# Mutating a minibinder against a CarD-like protein

The target is a CarD-like/TRCF RNAP-interacting domain-containing protein from Clostridia.

Target sequence: MFKKGEYILYGTVGVCQVEGISKPDFSNNDKVYYSLVPKFDQDTTIYIPVDSPKVKMREIMTRQEAEQFILALPSVEGKQYANDKERPQAYRQILESGDCTELASMIKEISEMEQNRRGKGKPLSIRERDGVKSARKLLFGELATALDICPEEIPDYITSQIGEA

Starting binder sequence: DKSIKRILKLVMKILEKLPDGDPTLTVKKKGNQRFRIIVEVADKLFEIENKDDVVELKDKDGKYVRVKTNDEIFQISLEDL

Every structure and binding outcome here is a computed prediction, and none has been measured.

## 1. Lys9Arg

After Lys9Arg, the interface is predicted to be about as stable as in the starting design, which remains the reference for comparison. Lys9, in the binder's first helix, has no lasting contact with the target, and arginine only grazes target Asp25 and Phe26. Exchanging one long, positive side chain for another seems to matter little at this fringe position.

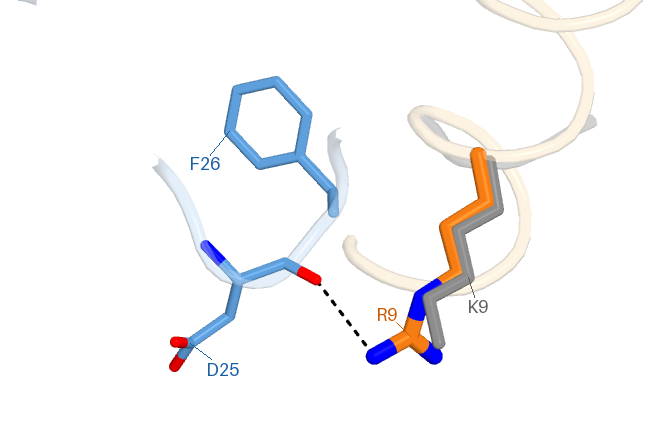
Binder Lys9Arg near target Asp25 and Phe26, with the old side chain in gray, the new one in orange and target residues in blue. Dashes in these pictures mark polar contacts in a single prediction; only those that persist from model to model count as bonds in the text.

## 2. Lys28Tyr

Variant Lys28Tyr is modelled as a weaker binder and is dropped. Lys28, on the binder's first strand, forms a salt bridge with target Asp41. Tyrosine gives up that pairing and rests against target Thr44. The bulky ring may suit this site poorly, and the result does not establish that the lost salt bridge is to blame.

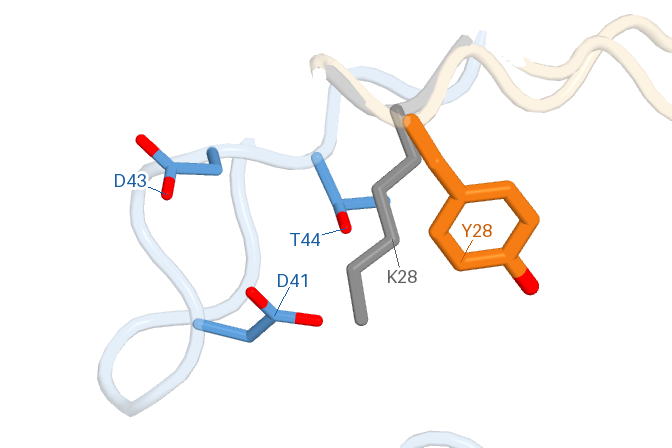
Binder Lys28Tyr with target Asp41, Asp43 and Thr44.

## 3. Lys29Arg

If Lys29Arg is applied, binding is expected to stay flat, so the reference stands. In both versions, this first-strand residue makes a main-chain hydrogen bond to the backbone of target Asp43. Such a bond does not directly involve the side chain, which may explain why a conservative swap is tolerated.

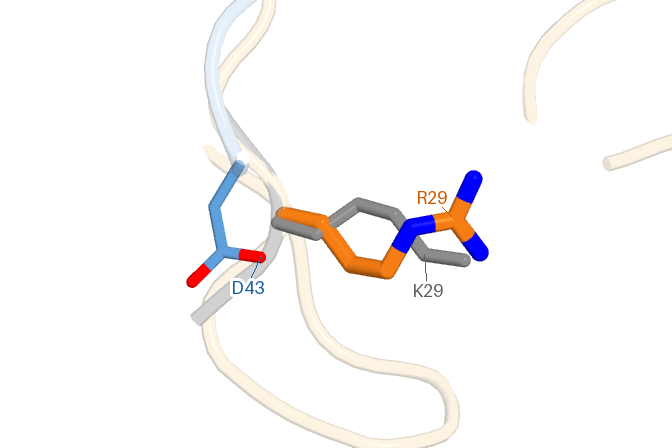
Binder Lys29Arg beside target Asp43.

## 4. Lys28Glu

The prediction for Lys28Glu is a neutral change, and it is not kept. Like tyrosine, glutamate loses the salt bridge to target Asp41 and lies against target Thr44. Since even a charge reversal is tolerated, the bridge appears dispensable here, and the cost of tyrosine more likely reflects its size or shape.

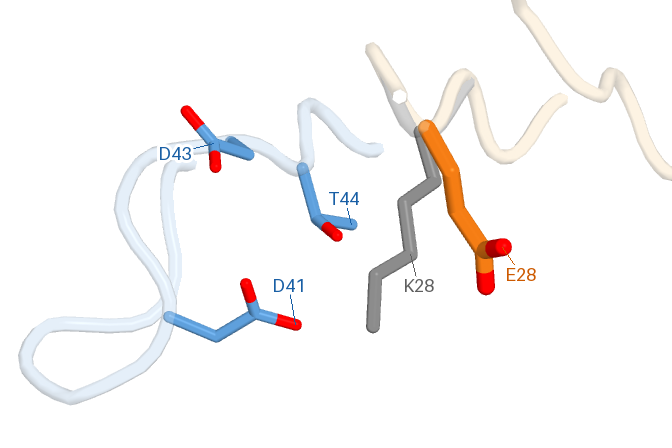
Binder Lys28Glu with target Asp41, Asp43 and Thr44.

## 5. Glu16Gly

Introducing Glu16Gly leaves predicted affinity essentially unchanged, and the reference stays. Glu16, in the binder's first helix, just brushes target Asn28, while glycine makes no consistent contact. Glycine generally destabilizes helices, but neither that tendency nor the loss of a marginal contact shows up as a penalty.

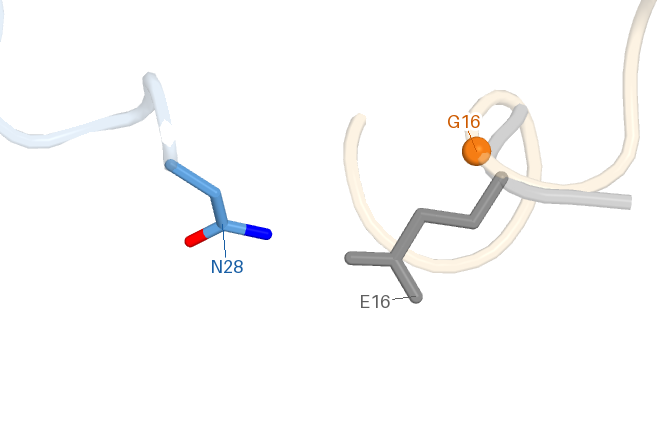
Binder Glu16Gly near target Asn28.

## 6. Pro23Ile

Relative to the reference, Pro23Ile keeps computed affinity at baseline and is not adopted. The backbone of this binder loop residue hydrogen-bonds to target Tyr33 either way. Elsewhere, binder Glu16 gains hydrogen bonds to target Ser27 and the backbone of target Asn28, and settles against the latter residue. Meanwhile, packing is lost between binder Asp22 and target Lys31, and between binder Thr24 and target Ile48. These gains and losses may cancel.

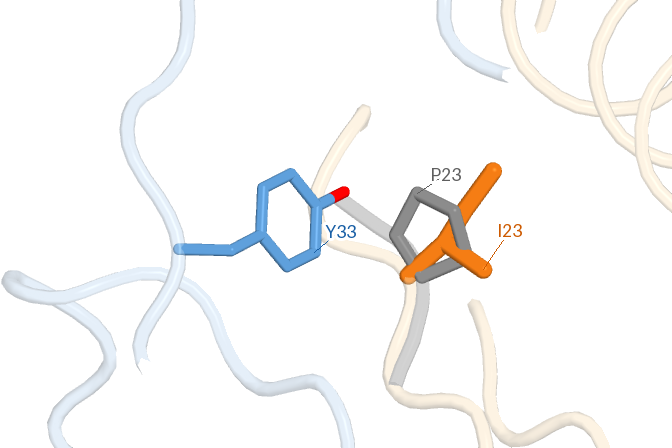
Binder Pro23Ile beside target Tyr33.

## 7. Thr24Phe

With Thr24Phe, the modelled interface is about as stable as before, and the reference is unchanged. Thr24, on the binder's first strand, leans on target Ile48. The larger phenylalanine also reaches target Pro49, Pro53 and Lys54. A wider footprint does not automatically improve a design, and the contacts do not reveal why this one brings no gain.

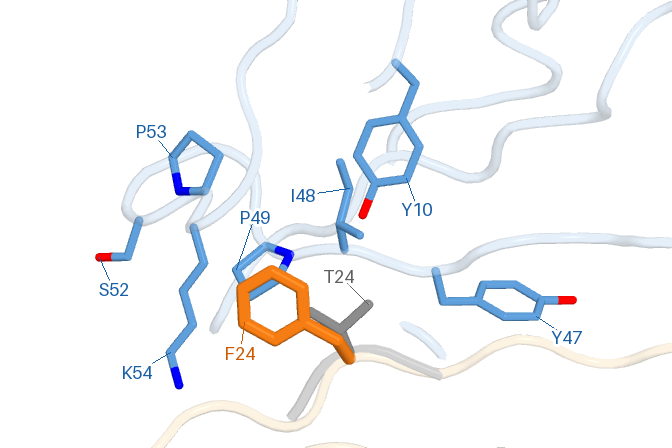
Binder Thr24Phe among target residues including Ile48, Pro49, Pro53 and Lys54.

## 8. Met12Ser

Variant Met12Ser is predicted to be an improved binder and becomes the reference. Met12, in the binder's first helix, sits against target Phe26. Serine preserves that contact and adds a hydrogen bond to target Asn28. This target loop presents a polar amide close to an aromatic ring, so a small hydroxyl side chain plausibly matches it better than a long nonpolar one.

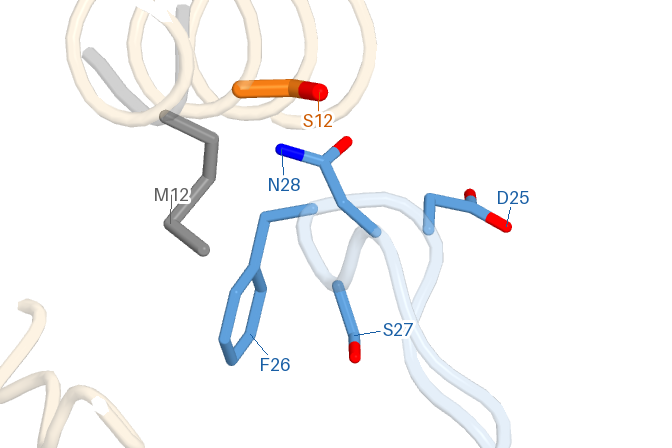
Binder Met12Ser with target Asp25, Phe26, Ser27 and Asn28.

## 9. Leu15Phe + Val27Leu + Asp43Asn

If Leu15Phe + Val27Leu + Asp43Asn is applied, binding is expected to fall, so the variant is discarded. In the binder's first helix, Phe15 loses the light touch that leucine has on target Phe26 and Asn28. On its first strand, Leu27 retains the backbone hydrogen bond to target Thr45 but lacks valine's contact with target Tyr47. In a binder loop, Asn43 loses aspartate's faint contact with target Lys54. Each mutation removes something, and none can be singled out.

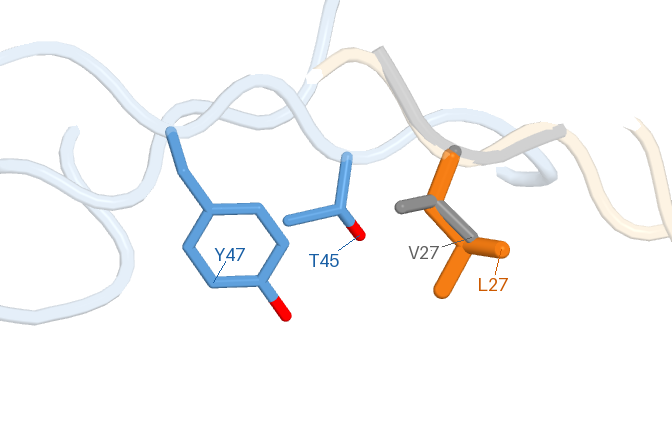
Binder Val27Leu with target Thr45 and Tyr47.

## 10. Pro23Ile + Thr24Ile + Lys29Arg

Compared with the reference, Pro23Ile + Thr24Ile + Lys29Arg raises predicted affinity, and all three join Met12Ser in the new reference. Binder Ile23, like the proline it replaces here, touches target Phe26 and bonds through its backbone to target Tyr33. Binder Ile24 keeps threonine's contact with target Ile48 and extends to target Lys54. Binder Arg29 preserves the backbone bond to target Asp43.

In the binder's first helix, Ile4 and Leu8 now meet target Tyr47, while Ser12 loses its packing against target Phe26. Better nonpolar coverage of the target's strand may underlie the gain. Pro23Ile and Lys29Arg are each neutral in the starting design, but Thr24Ile is not tested alone, so the credit belongs to the combination.

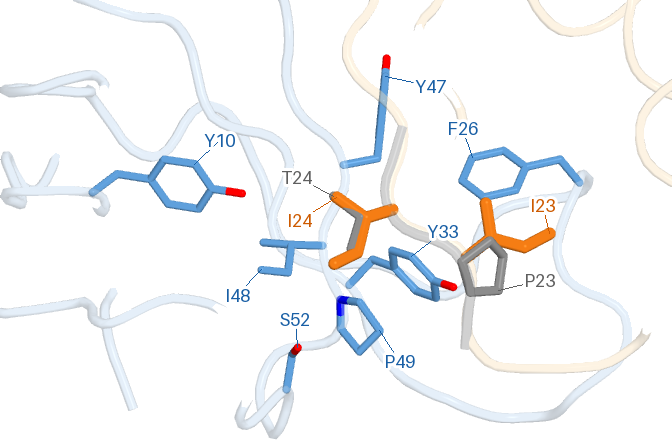
Binder Thr24Ile and Pro23Ile among target residues including Phe26, Tyr33, Tyr47 and Ile48.

## 11. Val27Ala

Val27Ala comes out as a neutral change in the prediction, and the reference keeps valine. Alanine maintains the backbone bond to target Thr45 but no longer reaches target Tyr47. Binder Asp20 gains a hydrogen bond to target Asn28, and binder Arg29 a salt bridge to target Asp43, which may compensate. Losing this Tyr47 contact, as also happens in variant 9, is therefore not necessarily costly.

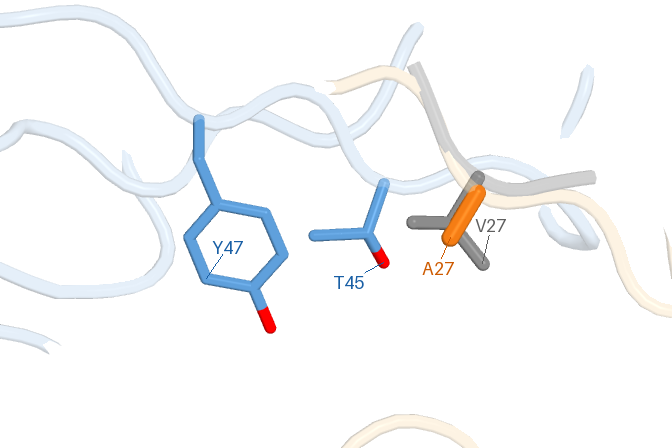
Binder Val27Ala with target Thr45 and Tyr47.

## 12. Arg29Trp

Introducing Arg29Trp decreases computed affinity, so arginine stays. The backbone bond to target Asp43 survives, but binder Ile4 parts from target Tyr47, and binder Asp22 ends up near the like-charged target Asp51. Given that lysine and arginine are both accepted here, the large, rigid indole may shift how the binder sits, with costs elsewhere in the interface.

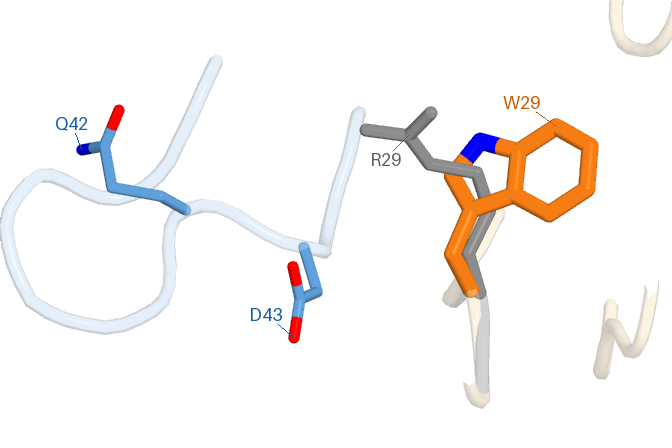
Binder Arg29Trp beside target Gln42 and Asp43.

## 13. Asp22Trp + Thr26Leu + Asp43Leu

After Asp22Trp + Thr26Leu + Asp43Leu, the interface is predicted to be far less stable, and the variant is rejected. In the reference, binder loop residue Asp22 hydrogen-bonds to target Asn29, nestles against target Lys31 and Pro49, and forms a salt bridge with that lysine. Binder Asp43 pairs with target Lys54, while Thr26 on the binder's first strand only skims target Thr44, Thr45 and Ile46.

The variant cannot be placed reliably on the target, so its contacts are unknown. Replacing lysine-facing carboxylates with hydrophobic groups is a plausible cause, though the three effects cannot be separated.

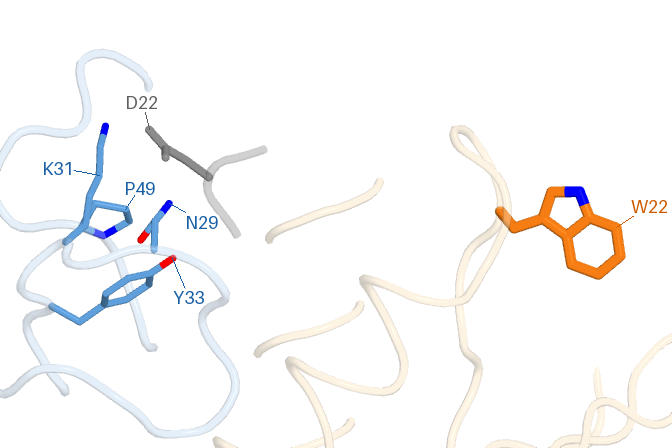
Binder Asp22Trp, overlaid on the reference pose, with target Asn29, Lys31, Tyr33 and Pro49.

## 14. Asp20Asn + Ile23Met + Glu40Gln

Variant Asp20Asn + Ile23Met + Glu40Gln is modelled as equivalent to the reference and is not carried forward. In the binder's loop, Asn20 turns a glancing contact with target Asn28 into a hydrogen bond, and Met23 keeps isoleucine's contacts with target Phe26 and Tyr33. On the binder's second strand, Gln40 reduces a salt bridge with target Lys54 to a slight touch. Binder Asp22 also approaches the negative target Asp51. The new hydrogen bond may offset these less favorable electrostatics.

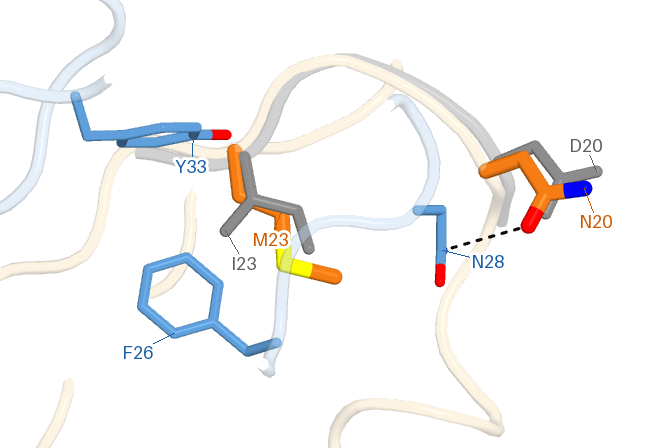
Binder Ile23Met and Asp20Asn with target Phe26, Asn28 and Tyr33.

## 15. Gly21Asp + Glu47Ile + Leu57Ile

With Gly21Asp + Glu47Ile + Leu57Ile, binding is expected to go down, and the reference stands. These binder positions lie in a loop, the third strand and the fourth strand, respectively, and none holds a target contact before or after. Yet binder Ile4 loses target Tyr47, and binder Leu8 loses both target Phe26 and Tyr47. The mutations may displace the first helix indirectly, but which is responsible is unclear.

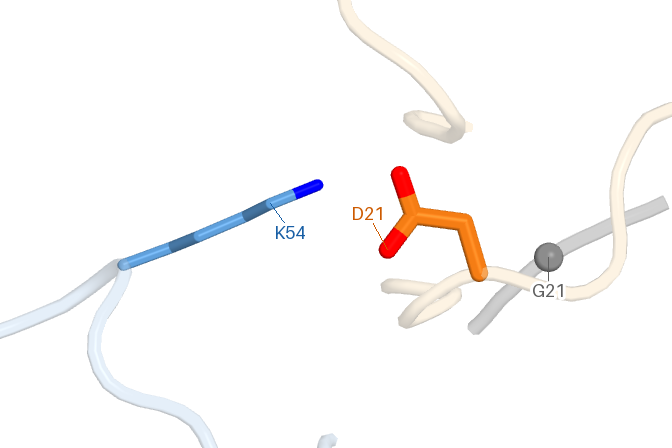
Binder Gly21Asp with target Lys54.

## 16. Ile48Val

The computed result for Ile48Val is a large setback, so isoleucine stays. Neither side chain at this position on the binder's third strand engages the target. Again, binder Ile4 and Leu8 come away from target Tyr47, and Leu8 from target Phe26 as well. Valine is only one carbon smaller, so binder Ile48 may supply close internal packing that positions the helix. The contacts do not explain why the penalty exceeds that of variant 15.

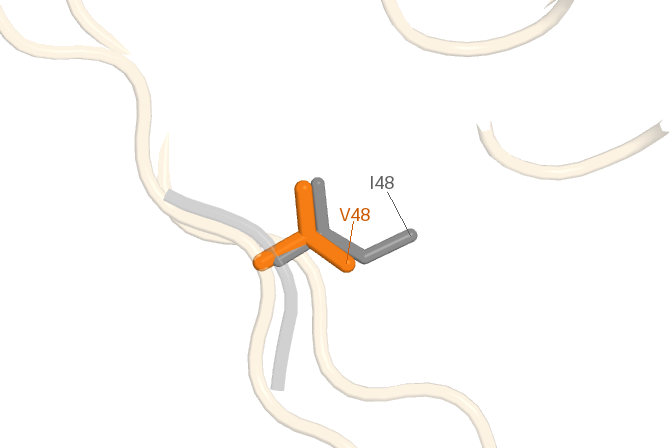
Binder Ile48Val, with no target residue near enough to be drawn.

## 17. Leu25Lys + Val27Ala + Asp43Gln

Introducing Leu25Lys + Val27Ala + Asp43Gln sharply decreases predicted affinity, and the variant is dropped. In the reference, Leu25 on the binder's first strand lies against target Phe26 and Tyr47 and pairs with the backbone of that tyrosine. Binder Val27 contacts target Thr45 and Tyr47, and binder Asp43 forms a salt bridge with target Lys54.

No trustworthy binding arrangement emerges for the variant. Val27Ala is neutral alone, which points toward the other mutations or the combination. Burying a charged lysine in an aromatic patch could be costly, and losing the salt bridge may contribute.

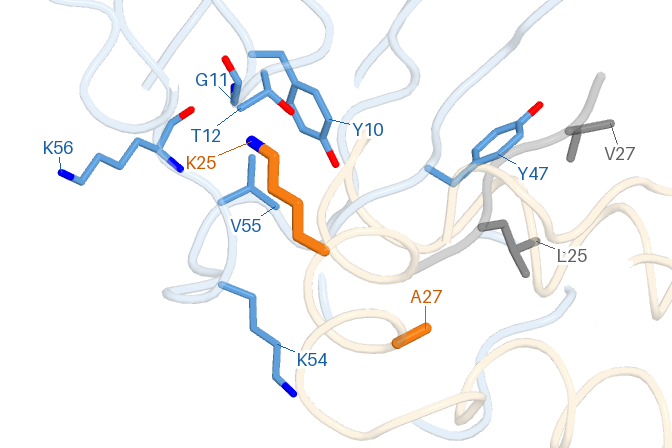
Binder Leu25Lys and Val27Ala, overlaid on the reference pose, with target residues including Tyr10, Tyr47 and Lys54.

## 18. Asp22Pro + Ile24Ala + Lys28Leu

Against the reference, Asp22Pro + Ile24Ala + Lys28Leu greatly lowers modelled affinity and is not kept. The variant's placement is too uncertain to assign new contacts. Proline removes the carboxylate that serves target Asn29 and Lys31, alanine shortens the side chain that covers target Ile48 and Lys54, and leucine cannot form the salt bridge to target Asp41. Both variants that replace binder Asp22 fare very poorly, which suggests that it matters, although neither isolates it.

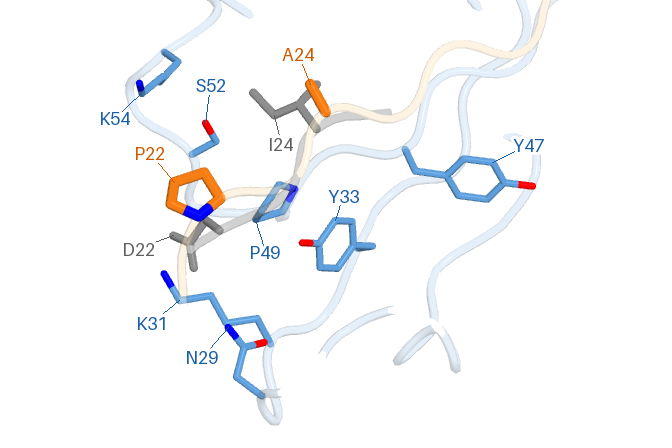
Binder Asp22Pro and Ile24Ala, overlaid on the reference pose, with target residues including Asn29, Lys31, Pro49 and Lys54.

## What this target wants from a binder

The best design is variant 10, which carries Met12Ser + Pro23Ile + Thr24Ile + Lys29Arg. It is predicted to bind far better than the start, and its interface is modelled with confidence.

Final binder sequence: DKSIKRILKLVSKILEKLPDGDIILTVKRKGNQRFRIIVEVADKLFEIENKDDVVELKDKDGKYVRVKTNDEIFQISLEDL

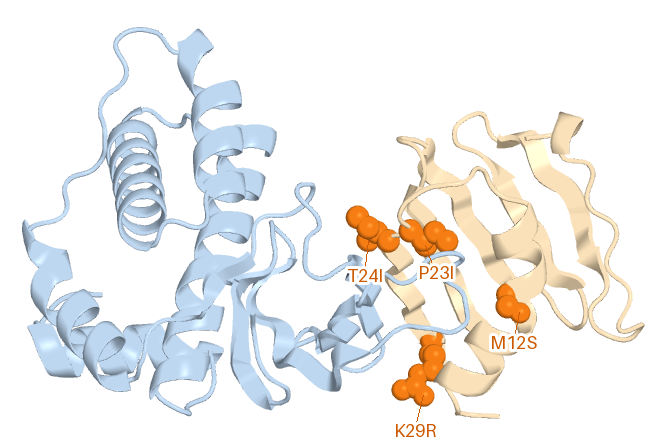
The final complex, with the target in pale blue, the binder in pale orange and side chains that differ from the start as orange spheres.

The predictions favor a binder strand whose backbone, at positions 25, 27 and 29, pairs with target Tyr47, Thr45 and Asp43. Around it, they favor aliphatic side chains over the aromatic patch of target Phe26 and Tyr47, supplied by binder Ile4, Leu8, Leu15, Ile23, Leu25 and Val27, with binder Ile24 covering target Ile48. Binder positions 23 and 24 accept several side chains, and position 27 tolerates alanine.

At the polar edges, the predictions favor a small hydrogen-bonding residue at binder position 12, near target Asn28. The best design also sets binder Asp22 against target Lys31, and binder Glu40 and Asp43 against target Lys54. Not every salt bridge appears essential, since those of binder Lys28 and Glu40 are each lost in a neutral variant.

The predictions disfavor the bulky aromatics tried at binder positions 28 and 29, and combinations that remove binder Asp22 or Asp43 or put a charge at position 25. They also favor keeping binder Ile48, which makes no steady contact with the target but appears to support the helix that does.